# Substitutions in a minibinder against a Sco4008 repressor domain

The starting design was a 78-residue minibinder with no well-defined position on its target, the HTH-type transcriptional repressor Sco4008 C-terminal domain-containing protein of Nonomuraea dietziae. All structures and binding outcomes described here were computed, not measured.

Target sequence: MAITNSAAEAASSGVPNLPSGSVAPCSATAWSPALSWPAPKAPLGEEERRETYEGHTTALVAGGVESRTAAQDLLFTVLGLVQWNFSVPQLRRLVLDEPDAARSLARRRATVVDLARLIVERA

Starting design: KKKKMTKKSKKKIRAEFDLPANAAFTEADEIFDRFEERAEEDDDDERERALFEIENIFMAFLVYAIKIIKKAEKLEEE

In silico complex, binder last:
């Protein structure tokens, strides 16, 4: 399987090549903190998510972060660094000038890991 | 005063980071690809679940990364 159906179709014509079945409508064009704006609603599975983030916060403190507040701020910062790479694929493609999603994410991987390391060393 | 990491400690920390980070991104890519296959239905709930799974993978990586770095700093103090 050398080429996906979508990639082959895009290469063969000059028409718009955004397949309607891709994530383009929900993640490519809209700034969206994964979660709802402008009218805040409870996220899907709010209780489960709250428990998970509390667990991550506790683990960060146990791992050496100075306080629960510092762990929460670190958690929220890293969530942004990670989630952004998957939430806005069209913006990622435009900013990085790399149309292949796998190559662009691999490039982001190296940068996000390095930044997470620097952030942790400061914590 | 800023502690300077030795060349050996930097190499060890980098190695302990890179494998879990690559695994985390690979798993996140697989989750996102499965979501894209189903996104034809434009289901906001499935999108939120996929993003939550991706978040949890990277938070597990972050917790692991902090433990590695704090352990390395403690060993250098000894």
């Amino acid at each position: 399987m050398a080429i996906t159906n979508s990639a082959a179709e895009a290469a063969s014509s000059g028409v718009p090549n955004l397949p309607s079945g891709s994530v383009a409508p929900c993640s490519a064009t809209a700034w969206s903190p994964a979660l709802s704006w402008p009218a805040p609603k409870a996220p899907l599975g709010e209780e489960e998510r709250r428990e998970t983030y509390e667990g991550h916060t506790t683990a960060l403190v146990a791992g050496g972060v100075e306080s629960r507040t510092a762990a929460q701020d670190l958690l929220f910062t890293v969530l942004g660094l990670v989630q952004w790479n998957f939430s806005v694929p069209q913006l990622r493609r435009l900013v990085l000038d790399e149309p292949d999603a796998a190559r662009s994410l691999a490039r982001r991987r190296a940068t996000v890991v390095d930044l997470a390391r620097l952030i942790v060393e400061r914590a | 005063k800023k502690k300077k990491m030795t060349k050996k400690s930097k190499k060890k920390i980098r190695a302990e980071f890179d494998l879990p980070a690559n695994a985390a991104f690979t798993e996140a890519d697989e989750i996102f690809d499965r979501f894209e296959e189903r996104a034809e239905e434009d289901d906001d709930d499935e999108r939120e679940r996929a993003l939550f799974e991706i978040e949890n993978i990277f938070m597990a990586f972050l917790v692991y990364a902090i433990k590695i770095i704090k352990k390395a700093e403690k060993l250098e103090e000894e």

Each trial altered the parent, meaning the best binder so far, and was compared with it.

## Trial 1: E to P at position 40

Substituting E to P at position 40 was predicted to be beneficial. The binder now adopted a defined pose, although its P40, in a loop, made no lasting target contact. Proline restricts the backbone and may have helped orient the two binder helices. This variant became the parent.

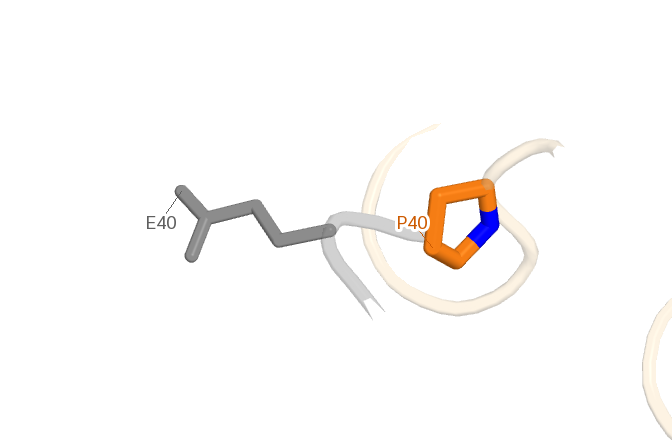
E to P at position 40, with the old binder overlaid on the new pose, the old side chain gray and the new orange; target residues, blue elsewhere, are too distant to appear. The close-ups each come from a single predicted structure, whose polar contacts are dashed; some don't hold up in repeat predictions, and the text doesn't count them.

## Trial 2: V to Y at position 63 and K to T at position 70

With V to Y at position 63 and K to T at position 70, predicted binding was weaker. In the parent's second helix, V63 lay against target A59 and L60, and K70 against target G64. The variant could not be placed reliably. Either crowding by tyrosine or the shorter reach of threonine could have been responsible.

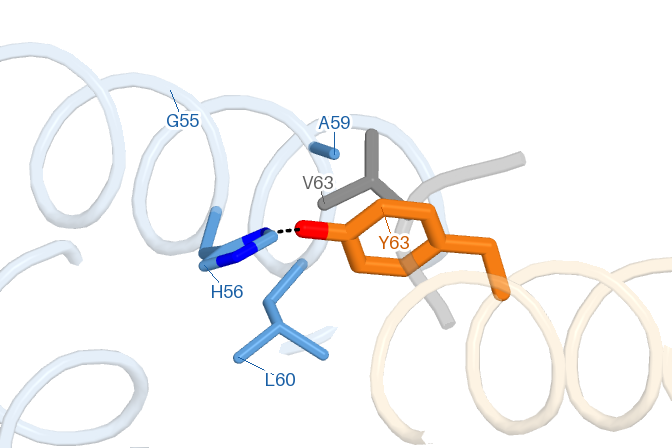
V to Y at position 63, beside target G55, H56, A59 and L60.

## Trial 3: D to E at position 18

The substitution D to E at position 18 lowered predicted affinity. Binder D18, in the first helix, had only grazed target R117, yet lengthening it without changing its charge left the pose uncertain. That marginal contact did not explain the loss.

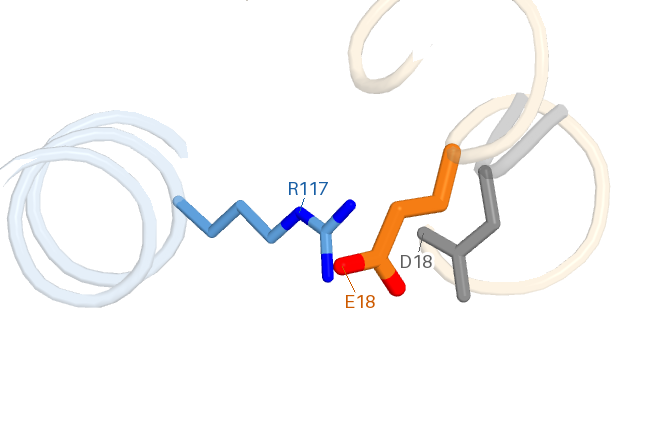
D to E at position 18, overlaid on the parent's pose near target R117.

## Trial 4: E to D at position 55

Predicted affinity was much higher after E to D at position 55. In the second helix, E55 had contacted target L79, V82 and Q83, hydrogen bonding to Q83. D55 kept that bond and the L79 contact, and added packing and a hydrogen bond with target Y53. The shorter side chain probably placed its carboxylate where both polar partners could reach it.

The binder also moved. Its R14 met target R117, its A21 met target V113, and its N22 backbone hydrogen bonded to target R109. It gave up packing from F25 to target V113 and from D29 to target R109, along with a salt bridge from its R49 to target E48. D55 was carried forward.

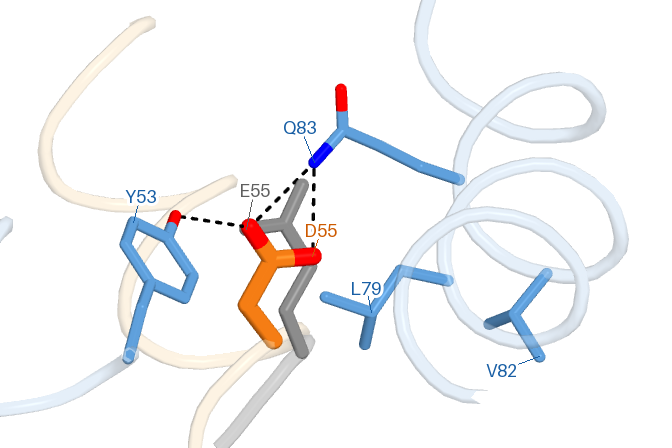
E to D at position 55, among target Y53, L79, V82 and Q83.

## Trial 5: F to K at position 32 and I to R at position 54

A variant combining F to K at position 32 and I to R at position 54 was predicted to bind far more weakly. Binder F32 and I54, one from each helix, had converged on target F86, and the variant had no settled pose. Burying charges around that ring was plausibly costly, though neither substitution was tested alone.

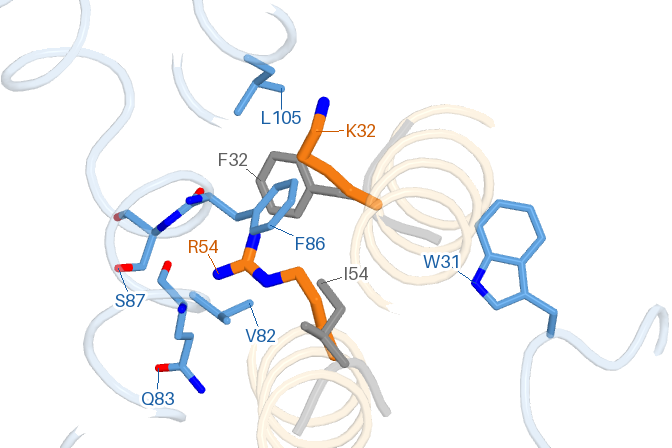
F to K at position 32 and I to R at position 54, overlaid on the parent's pose near target V82, Q83, F86 and S87.

## Trial 6: F to M at position 25 and R to M at position 38

Together, F to M at position 25 and R to M at position 38 were predicted to be strongly deleterious. In the first helix, F25 had rested against target F86, R109 and V112, while binder R38 had no regular target partner. The pose became unreliable, and this trial could not apportion the loss.

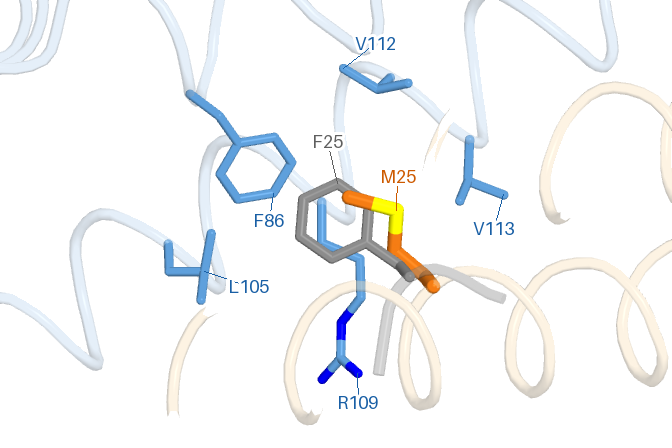
F to M at position 25, with target F86, L105, R109, V112 and V113.

## Trial 7: F to L at position 25

On its own, F to L at position 25 made predicted binding much weaker. Leucine still reached target R109 and V112 but missed F86, suggesting that contact with this ring mattered. Binder E48 also parted from target L44, and binder A65 from target V120.

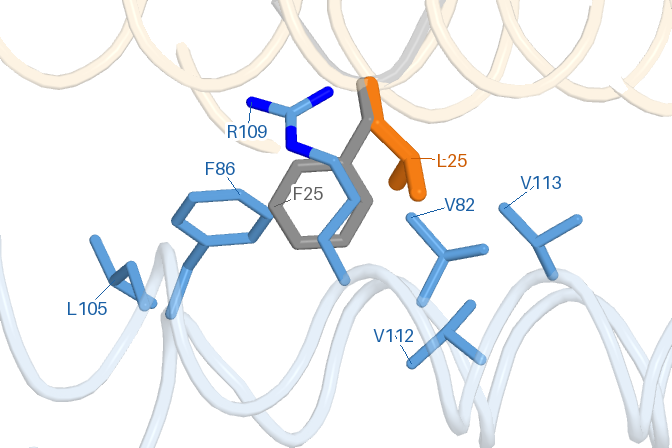
F to L at position 25, near target F86, R109 and V112.

## Trial 8: E to V at position 30

Changing E to V at position 30 was predicted to be neutral, and the parent was kept. Neither residue engaged the target consistently from this first-helix site, which may explain the tolerance. The pose moved and binder E48 left target L44 without evident cost.

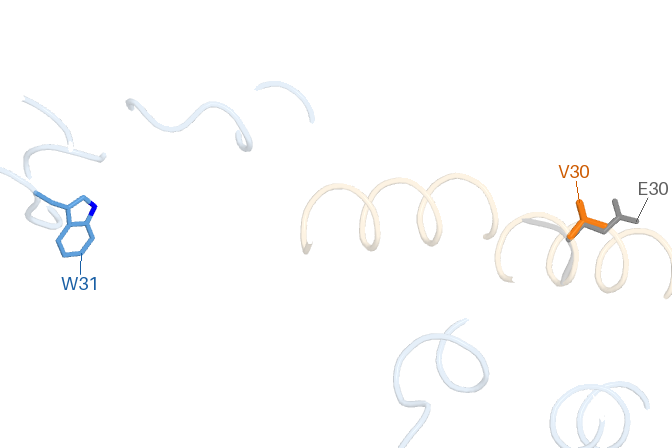
E to V at position 30, with target W31.

## Trial 9: L to V at position 62

The substitution L to V at position 62 was expected to reduce affinity sharply. Both residues touched target L60, L74, L75 and V78 from the second helix, but the shorter, branched valine may have filled this hydrophobic patch less well. Elsewhere, binder F52 gained target L44, while binder F17, E48 and L51 lost target V120, L44 and S87, respectively.

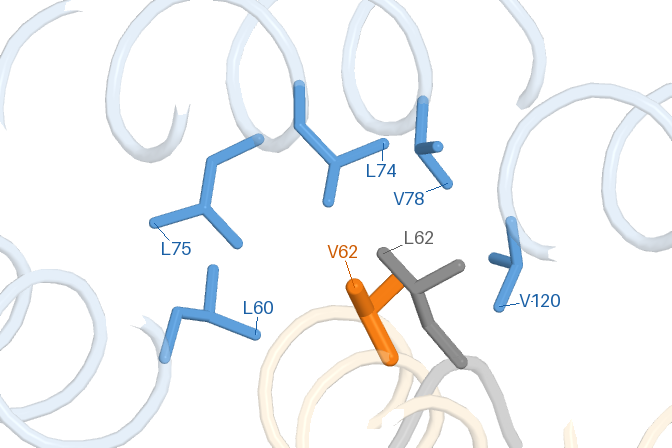
L to V at position 62, among target L60, L74, L75 and V78.

## Trial 10: E to P at position 46

Predicted affinity was far lower with E to P at position 46. Binder E46 had made no persistent target contact, yet the variant lacked a defined pose. Unlike position 40, this site lay in the second helix, which proline may have distorted because it cannot donate a backbone hydrogen bond.

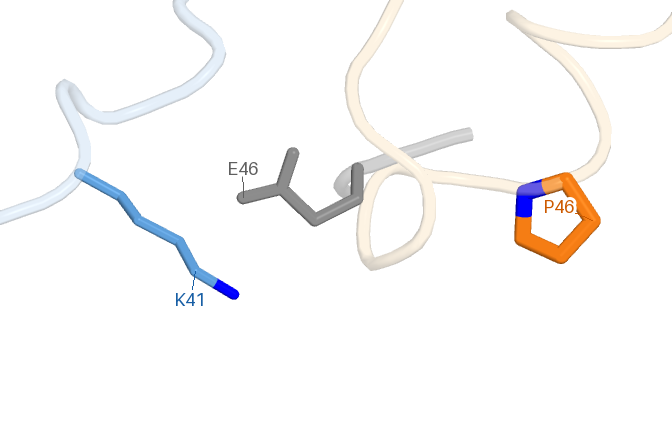
E to P at position 46, overlaid on the parent's pose near target K41.

## Trial 11: F to I at position 17 and F to M at position 25

Pairing F to I at position 17 with F to M at position 25 left predicted affinity about the same, so neither was retained. Binder F17 had covered target V113, A116, R117 and V120, whereas isoleucine reached only R117. Binder M25 preserved the contacts with target F86, R109 and V112.

In the shifted pose, binder R14 formed a salt bridge with target E121, and the binder's L51 backbone hydrogen bonded to target Q83. These gains perhaps offset the losses, which included links from binder N22, E48 and L51 to target R109, L44 and S87, respectively. Methionine's tolerance here cast suspicion on position 38 in trial 6, without proving it responsible.

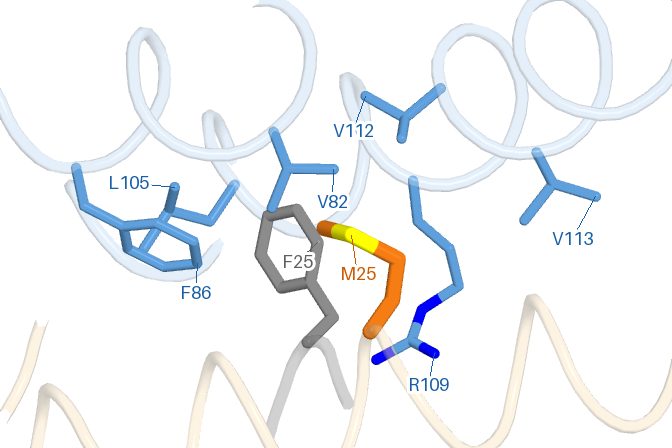
F to M at position 25, beside target V82, F86, R109 and V112.

## Trial 12: F to W at position 25 and D to V at position 29

The variant with F to W at position 25 and D to V at position 29 was predicted to bind more tightly. Tryptophan kept target F86, R109 and V112, added N85, L105 and R108, and hydrogen bonded to the L105 backbone, which a phenylalanine ring cannot do. Position 29 exchanged a salt bridge with target R109 for packing against target F86. Fuller burial of this region probably helped, though the two contributions were not separated. Both entered the parent.

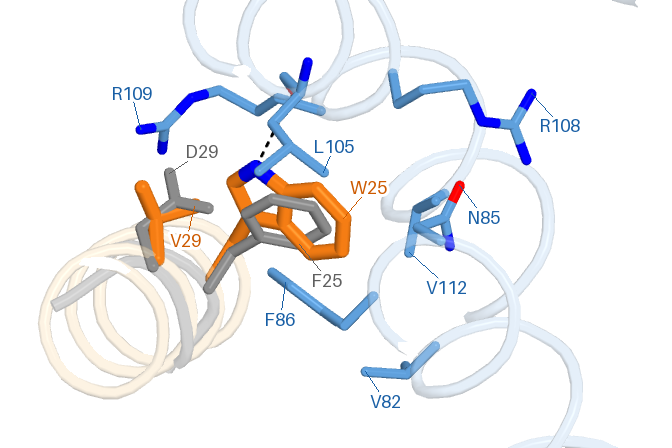
F to W at position 25 and D to V at position 29, with target N85, F86, L105, R108, R109 and V112.

## Trial 13: V to A at position 29 and F to L at position 32

Predicted binding weakened with V to A at position 29 and F to L at position 32. Both parent residues had lain against target F86; leucine still did, but alanine scarcely reached it. The binder shifted, and its N22 lost a hydrogen bond to target R109. The smaller pair presumably enclosed the ring less effectively.

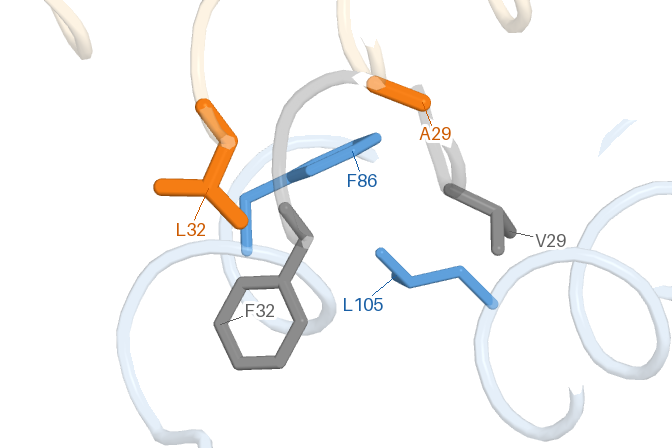
V to A at position 29 and F to L at position 32, near target F86 and L105.

## Trial 14: E to Q at position 48

Substituting E to Q at position 48 made little difference to predicted affinity, and the parent stood. A salt bridge from the second helix to target R49 gave way to a glancing contact, implying that this charge pair contributed little.

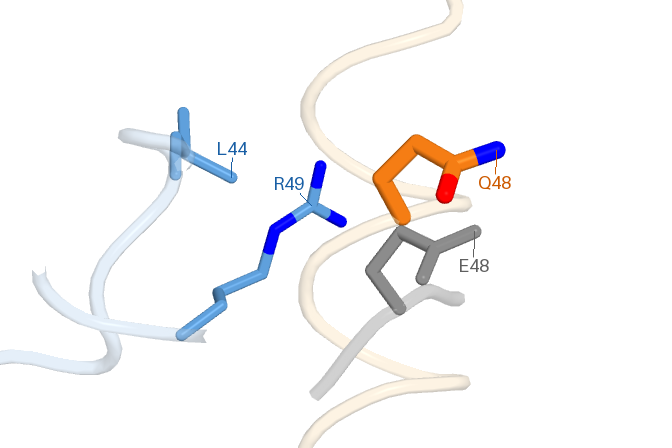
E to Q at position 48, beside target L44 and R49.

## Trial 15: A to K at position 21 and D to E at position 45

Combining A to K at position 21 with D to E at position 45 was expected to reduce affinity greatly. Lysine lost alanine's contact with target V113, while position 45 stayed against target P43. The binder moved, its M5, W25 and V29 gaining target E121, V113 and R109, respectively. However, its F17 left target A116 and V120, and its N22 lost a hydrogen bond to target R109. A poor fit for lysine was a plausible but unisolated cause.

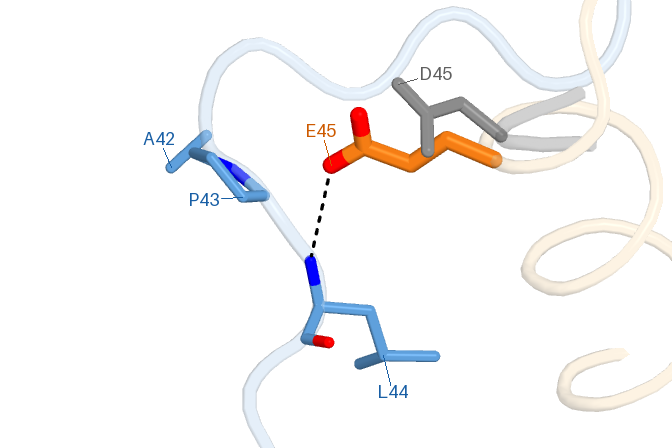
D to E at position 45, with the old binder overlaid on the new pose near target A42, P43 and L44.

## Trial 16: I to V at position 66

The substitution I to V at position 66 was predicted to be neutral and was not adopted. Valine kept target L60, G63 and V65 but no longer reached L74 or V120, and binder F17 also lost target V120. This part of the second helix seemed more forgiving than position 62.

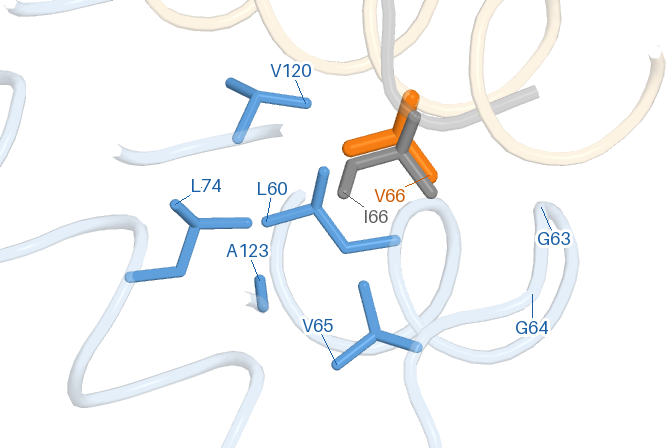
I to V at position 66, among target L60, G63, V65, L74 and V120.

## The final design and what the target favored

The best design came from trial 12 and carried P40, D55, W25 and V29. It had a well-defined modelled interface and much higher predicted affinity than the start.

Final design: KKKKMTKKSKKKIRAEFDLPANAAWTEAVEIFDRFEERAPEDDDDERERALFEIDNIFMAFLVYAIKIIKKAEKLEEE

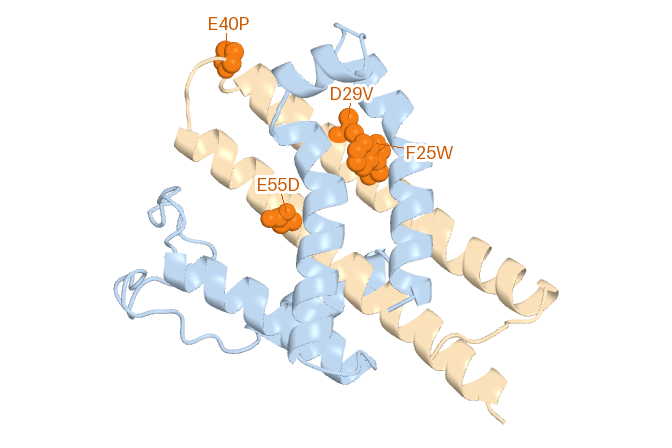
The final complex, with the target pale blue, the binder pale orange and side chains that differ from the start as orange spheres.

The predictions favored two helices presenting a largely hydrophobic face. Around target F86, they preferred binder W25 together with V29, alongside nonpolar F32 and I54. They also favored leucine over valine at position 62, against target L60, L74, L75 and V78, and a short carboxylate at position 55, hydrogen bonded to target Y53 and Q83. Proline suited the loop at position 40, while the changes tried at positions 30, 48 and 66 were tolerated.

The predictions argued against leucine at position 25, glutamate at position 18 and proline within the helix at position 46. On the less direct evidence of paired substitutions, they also disfavored charges at positions 32 and 54, smaller residues at 29 and 32, and long or bulky replacements for binder A21 and V63.